Designing a nanobody against a polyhydroxyalkanoic acid system protein

A lysine on a loop is this site's most distinctive residue, offering a binder both a positive charge and a long, greasy stem. It belongs to our target, a polyhydroxyalkanoic acid system protein from unclassified Bacteroidota.

Target sequence: MADVDITQPHAMSRANAKVAIERVAQDLEAQYGIPYHWDGDTLRFKGKGADGHLDVTDDAARLSIGLNFLLRNTVGADRIRREAEQMLEKHLAQEA

Starting nanobody (VHH): EVQLVESGGGLVQAGGSLRLSCVASGISISDSLMAWYRQPPGNERDWVATILGRLKYYADSVKGRFTVSRDNAKNTLYLQMNSLEPEDTATYYCWDDDNEIWGQGTLVTVSS

Predicted complex (target, then binder):
């Protein structure tokens, strides 16, 4: 089981949700060298201290993150989960 | 030679501020997962703050008072400590998780 598991609902099309998610991933790759790739509707990533994937469906994004020992035992999964939830909610908000 | 060297510690009155530096030599810390810890006299080493790129995390006891930052051009990690309290008295250490190395520590003493 991952250290962080989040399901964030969205009201976008799957394609638009993937675009929103990829814009964040591109920015993080460009600024911090966190590589990612798509495997169908799943975005996979591996960064320093954390790795995981995000599955995009027609109505939700499901994020799973594994943490290394430092992050698990200092910051903790609860804090990282809250940060990730806020990021997903912000970027998957579909407001007219 | 690979090392981390902390500096900036000293004696300060409660309510005061200090900025700690952690200068890396022989390695680059530009994209490292790094942390600050502190060890109060007679106690275990406690986590203070972690930095990973843009992401910064703080222990609840220091949130809002301490700020971690990194200057890649100077290969230096910083800890800005404001509104210091006597409970902040400790030896402060930096840790580079990528290279698995500790600094030697800098003593901060906060008097009431």
């Amino acid at each position: 089981m991952a250290d962080v598991d989040i399901t964030q609902p969205h009201a976008m099309s799957r394609a638009n949700a993937k675009v929103a998610i990829e814009r964040v991933a591109q920015d993080l790759e460009a600024q911090y060298g966190i590589p990612y790739h798509w495997d169908g509707d799943t975005l996979r990533f591996k960064g320093k201290g954390a790795d995981g994937h995000l599955d995009v469906t027609d109505d939700a994004a499901r994020l799973s993150i594994g943490l290394n020992f430092l992050l698990r035992n200092t910051v903790g999964a609860d804090r990282i989960r809250r940060e990730a939830e806020q990021m997903l909610e912000k970027h998957l908000a579909q407001e007219a | 030679e690979v090392q981390l060297v902390e500096s900036g510690g000293g004696l300060v009155q409660a309510g005061g501020s200090l900025r700690l530096s952690c200068v890396a030599s022989g390695i680059s810390i530009s994209d490292s997962l790094m942390a600050w810890y502190r060890q109060p006299p007679g106690n275990e080493r406690d986590w203070v703050a972690t930095i990973l790129g843009r992401l910064k995390y703080y222990a609840d006891s220091v949130k809002g008072r301490f700020t971690v930052s990194r200057d890649n051009a100077k290969n230096t990690l910083y800890l800005q400590m404001n509104s210091l309290e006597p409970e902040d008295t400790a030896t402060y250490y930096c840790w580079d998780d990528d290279n698995e190395i500790w600094g030697q520590g800098t003593l901060v003493t906060v008097s009431s």

All structures and outcomes here come from computer predictions of the interface, and none is measured. Numbering runs sequentially along each chain rather than following an antibody scheme.

At the start, that lysine, K48, pairs with binder D98, while the target's helical L70 meets binder L33, W95 and D97. Each variant changes a residue in a binding loop (CDR) and is compared with the template, the best design so far.

1. Q: Is there any predicted binding benefit from L33I? A: No benefit, no harm, so the template stays. In CDR1, leucine rests against target L70 and L71. Isoleucine trades L71 for target K48, which binder L52 stops touching, apparently an even exchange.

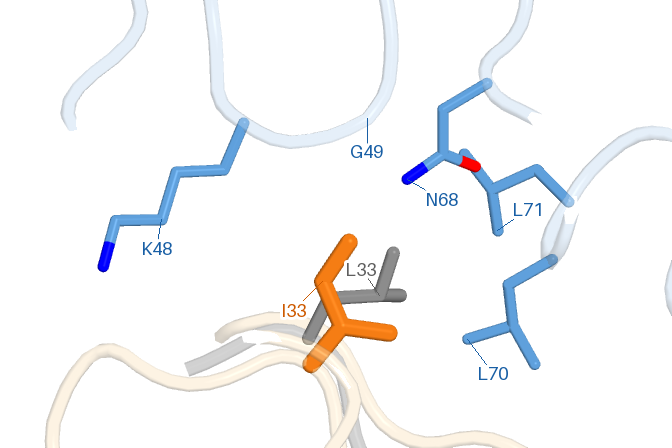
L33I near target K48, L70 and L71, with the old side chain gray, the new one orange and target residues blue. Throughout, dashed lines are the polar contacts of just the one model drawn; some don't hold up in repeat predictions, and the text doesn't count them.

2. Q: Does R54K leave predicted binding unchanged? A: Yes, essentially, and R54 stays. This CDR2 arginine lies against target Y32, whereas lysine only grazes target Q31. Binder W47 also loses target V75, so neither lost contact seems crucial.

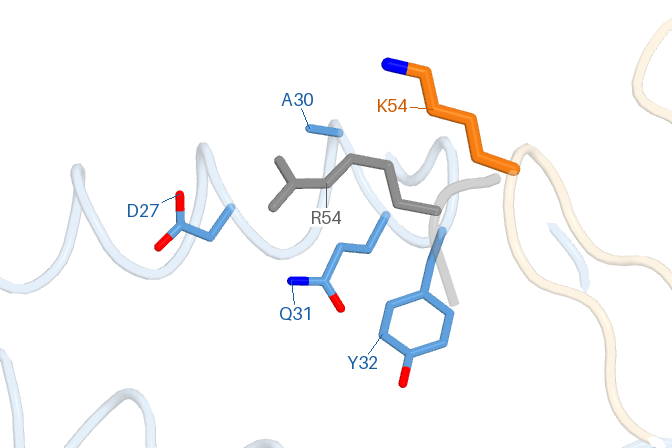
R54K beside target Q31 and Y32.

3. Q: In which direction does D97N push predicted binding? A: Downward, so D97 stays. The CDR3 aspartate hydrogen-bonds to target N68 and touches target L70. Asparagine is similar in shape but neutral, which suggests that charge matters, although its pose is too uncertain to tell.

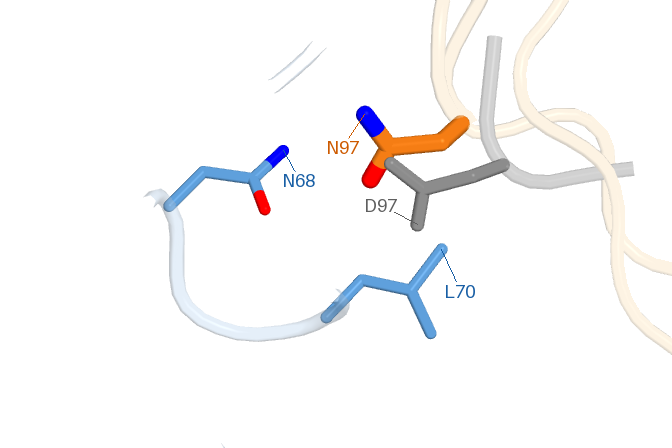
D97N beside target N68 and L70.

4. Q: Does D98M retain less predicted affinity than the template? A: No, about the same, and it is not kept. In CDR3, methionine gives up the salt bridge to target K48 but still lies against it, while binder A35 gains target L70. Nonpolar contact may offset the lost charge pair.

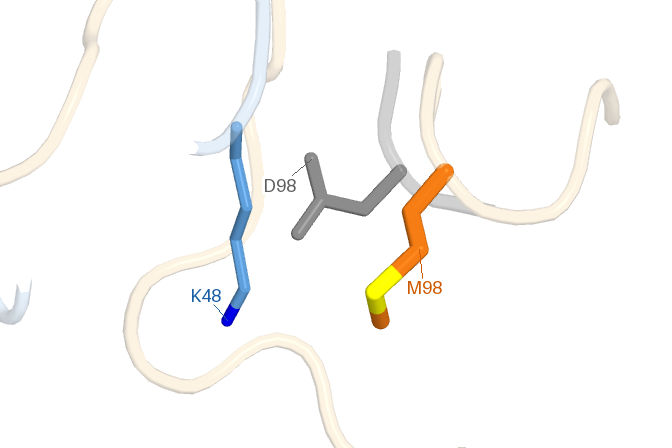
D98M beside target K48.

5. Q: Does A59L reduce the binder's modelled hold? A: No, the hold is largely unaffected, and A59 stays. Neither residue at this CDR2 position steadily touches the target, yet the pose shifts. Among other exchanges, binder Y57 replaces the backbone of binder Y58 in hydrogen-bonding to target R79.

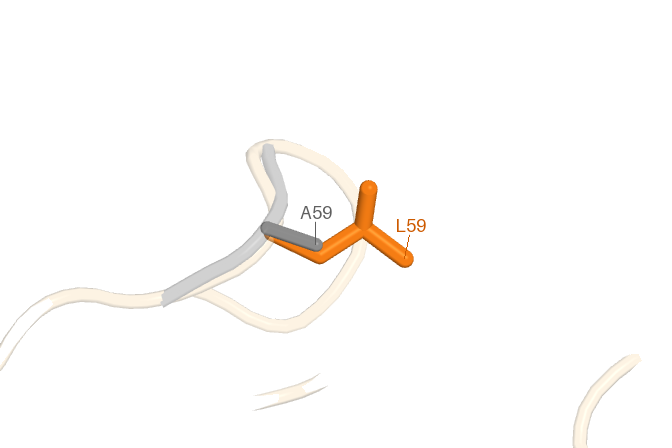
A59L with the old binder laid onto the new pose and no target residue near enough to draw.

6. Q: Any predicted binding benefit from S32D? A: Neither benefit nor harm, so S32 stays. Where the CDR1 serine has no lasting contact, aspartate forms a salt bridge with target K48. Losses elsewhere may cancel this, as binder Y58 and D60 let go of target R79.

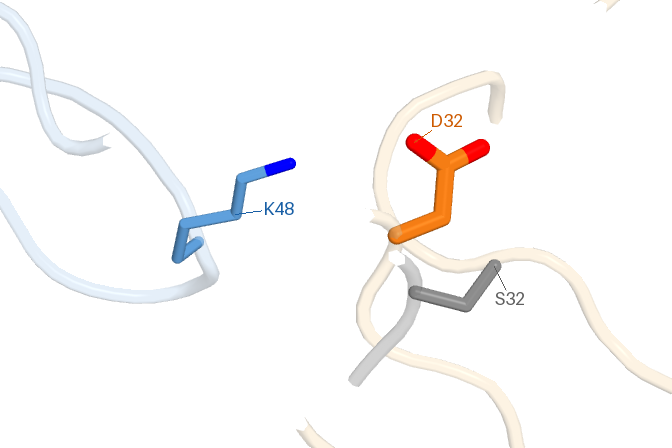
S32D beside target K48.

7. Q: Does L52W leave predicted binding unchanged? A: No, it goes up, and this variant becomes the template. The CDR2 leucine touches only target K48. Tryptophan hydrogen-bonds to that residue's backbone and reaches target A50, L71 and I80. Its broad ring probably fills a hydrophobic hollow, outweighing binder R54's lost contact with target Y32.

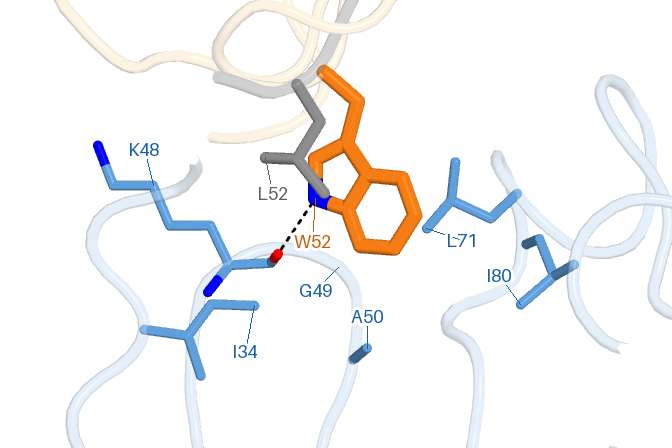
L52W among target K48, A50, L71 and I80.

8. Q: Which way does D97L push predicted binding? A: Sharply downward, so D97 stays. Leucine touches target N68 and L70 but cannot make aspartate's hydrogen bond to N68. The backbone of binder D31 also loses its bond to target K48. Together with D97N, this suggests that the carboxylate itself is needed.

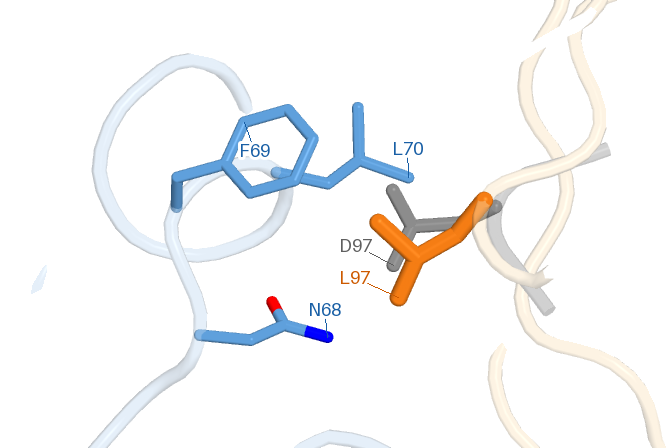
D97L beside target N68, F69 and L70.

9. Q: Does D31E retain less predicted affinity than the template? A: No, about the same, and D31 stays. This CDR1 aspartate leans on target K48 and bonds to it through its own backbone. The longer glutamate only brushes K48, so that contact appears dispensable.

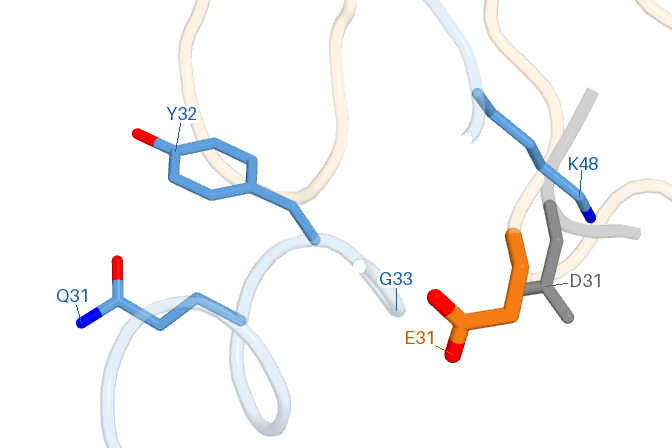
Binder D31E near target Q31, Y32 and K48.

10. Q: Does K56I loosen the modelled hold? A: No, the hold becomes firmer, and the mutation joins the template. Neither residue at this CDR2 position keeps in contact with the target, but neighbouring binder Y57 gains a hydrogen bond to target Y32. The benefit may be indirect, perhaps because branched isoleucine steadies the local backbone.

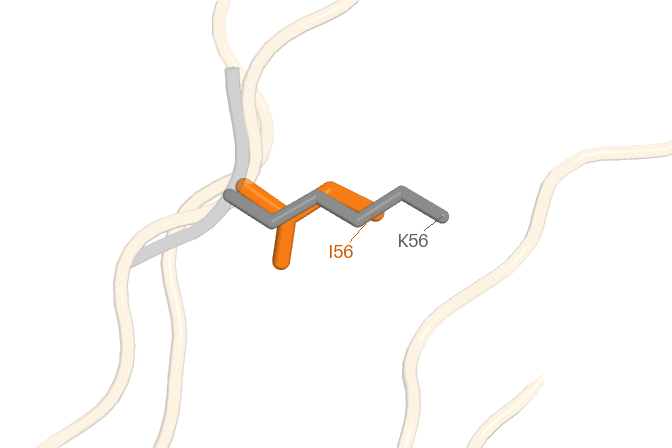
K56I, with no target residue near enough to draw.

11. Q: Any predicted binding benefit from A35I? A: None. It's a liability, so A35 stays. Both residues touch target L70 from CDR1, but with isoleucine, binder Y37 loses its own L70 contact. Binder Y57 gains packing against target Y32, which apparently cannot make up for likely crowding around L70.

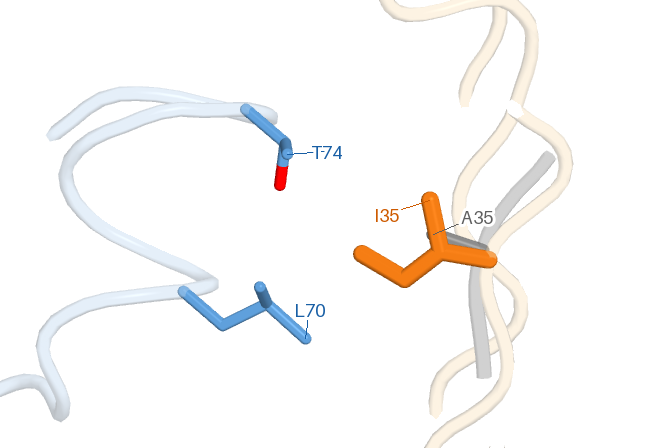
A35I beside target L70 and T74.

12. Q: Does L55Q leave predicted binding unchanged? A: No, it rises, and this variant becomes the template. The CDR2 leucine sits against target Y32. Glutamine preserves that contact, lies along target Q31 and hydrogen-bonds to it. An amide plausibly suits this polar stretch of helix better.

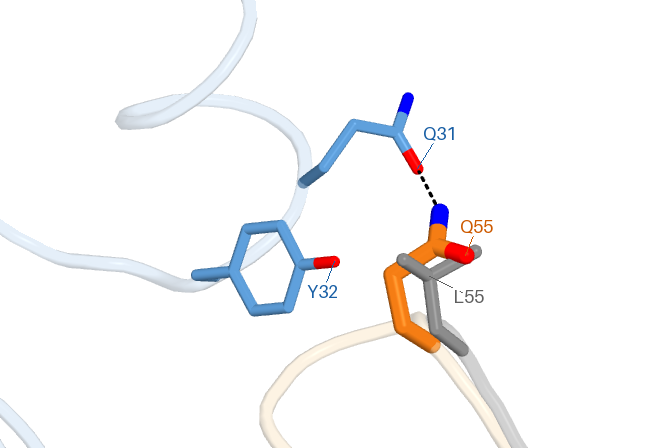
L55Q beside target Q31 and Y32.

13. Q: In which direction does D31Q push predicted binding? A: Nowhere much, and the template stays put. Glutamine keeps the hydrogen bond from the CDR1 backbone to target K48. As with D31E, the side chain's identity seems to matter little.

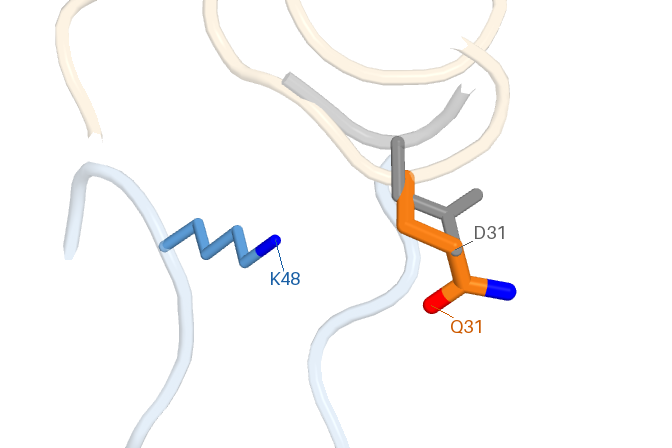
Binder D31Q beside target K48.

14. Q: Does W52M retain less predicted affinity than the template? A: Yes, far less, so W52 stays. Methionine still reaches target Y32, I34 and L71, but loses target G49, A50 and I80 and the bond to the K48 backbone. Like the original leucine, it probably underfills the hollow, and it has no ring NH to donate a hydrogen bond.

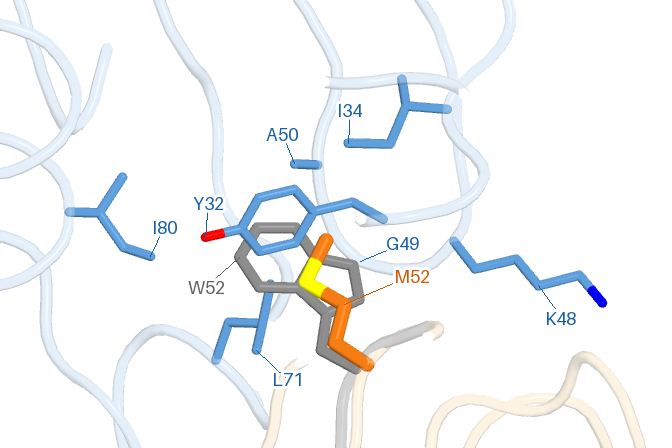
W52M among target Y32, I34, K48, A50, L71 and I80.

15. Q: Does Y57F reduce the modelled hold? A: No, it is about the same, and Y57 stays. Without its hydroxyl, this CDR2 ring loses hydrogen bonds to target Y32 and E83, along with packing against target R79 and E83. Phenylalanine nestles against target Y32 and V75, suggesting that the ring alone is enough.

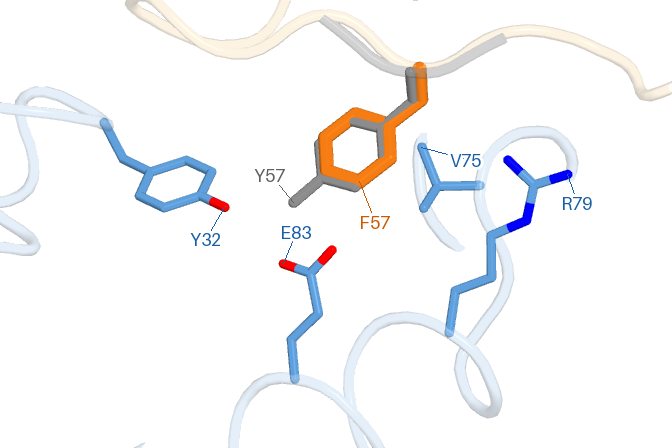
Y57F among target Y32, V75, R79 and E83.

16. Q: Any predicted binding benefit from R54T? A: No gain, no loss, so R54 stays. Both residues bond backbone to backbone with target Q31. Threonine adds a side-chain bond to that backbone, while binder Q55 loses its bond to Q31. Like R54K, this points to a tolerant position.

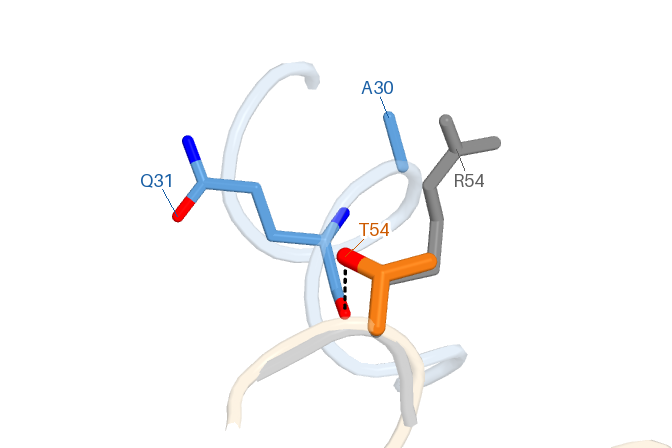
R54T beside target A30 and Q31.

17. Q: Does Y57W leave predicted binding unchanged? A: No, it goes down, and Y57 stays. Tryptophan keeps target V75 and E83 but exchanges target Y32 and R79 for L71 and I80. Binder W52 meanwhile loses I80 and its bond to the target K48 backbone, so the tryptophans probably compete for space.

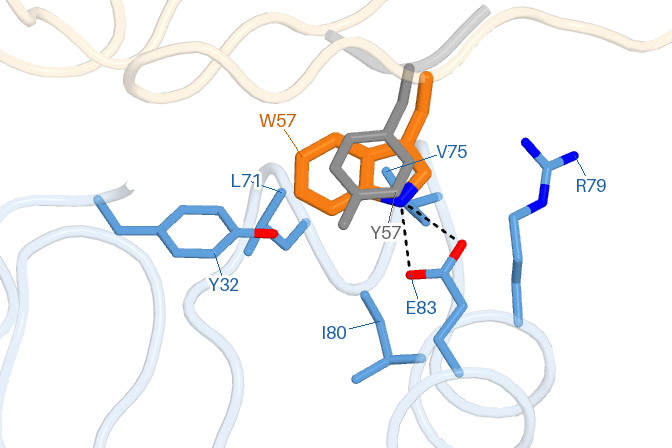
Y57W among target L71, V75, I80 and E83.

18. Q: Which way does L33Y push predicted binding? A: Steeply downward, so L33 stays. Tyrosine keeps leucine's contacts with target L70 and L71 and adds target K48, G49 and a hydrogen bond to N68. Those contacts don't explain the drop. The ring may simply be too bulky for a space that accepts leucine or isoleucine.

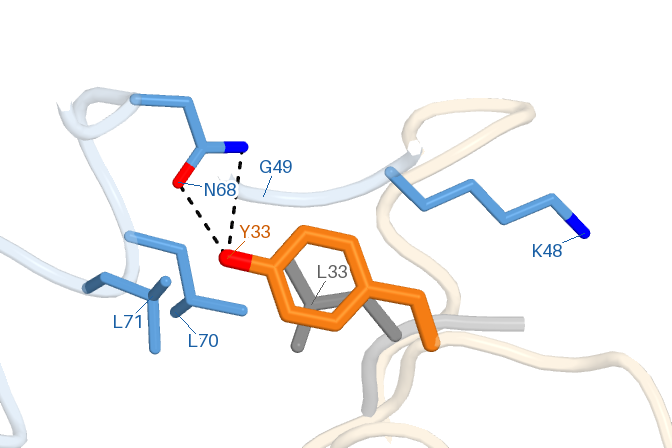
L33Y among target K48, G49, N68, L70 and L71.

The best design carries L52W, K56I and L55Q, all in CDR2. It is predicted to bind far better than the starting nanobody, and its interface is modelled with confidence.

Final sequence: EVQLVESGGGLVQAGGSLRLSCVASGISISDSLMAWYRQPPGNERDWVATIWGRQIYYADSVKGRFTVSRDNAKNTLYLQMNSLEPEDTATYYCWDDDNEIWGQGTLVTVSS

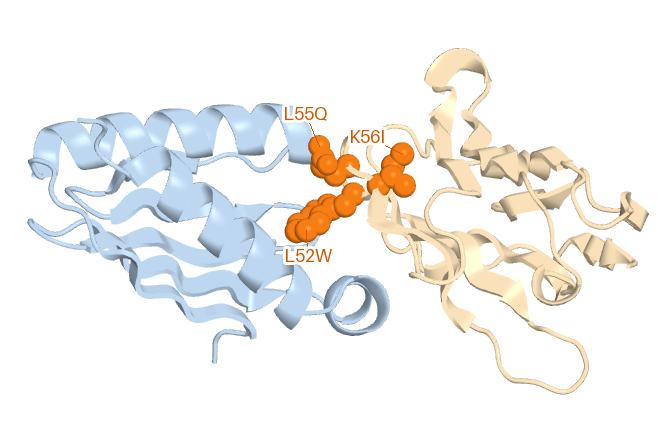
The whole final complex, with the target pale blue, the binder pale orange and the side chains that differ from the start as orange spheres.

What does this target want from a binder? Above all, the predictions favor tryptophan at binder position 52, reaching target A50, L71 and I80 and bonding to the K48 backbone, and aspartate at binder position 97, facing target N68. In CDR2 they also favor glutamine at 55 to meet target Q31, isoleucine over lysine at 56, and tyrosine or phenylalanine at 57 against target V75.

Around target L70, they favor modest nonpolar side chains on the binder: leucine or isoleucine at 33 and alanine at 35. Binder W47, T50 and W95 also line the interface but remain untested, while binder positions 31, 32, 54, 59 and 98 tolerate the mutations tried. A salt bridge to target K48 appears optional.

The predictions argue against shrinking binder W52, removing the charge from binder D97, or adding bulk at binder positions 33, 35 and 57, even when the larger side chain touches more of the target.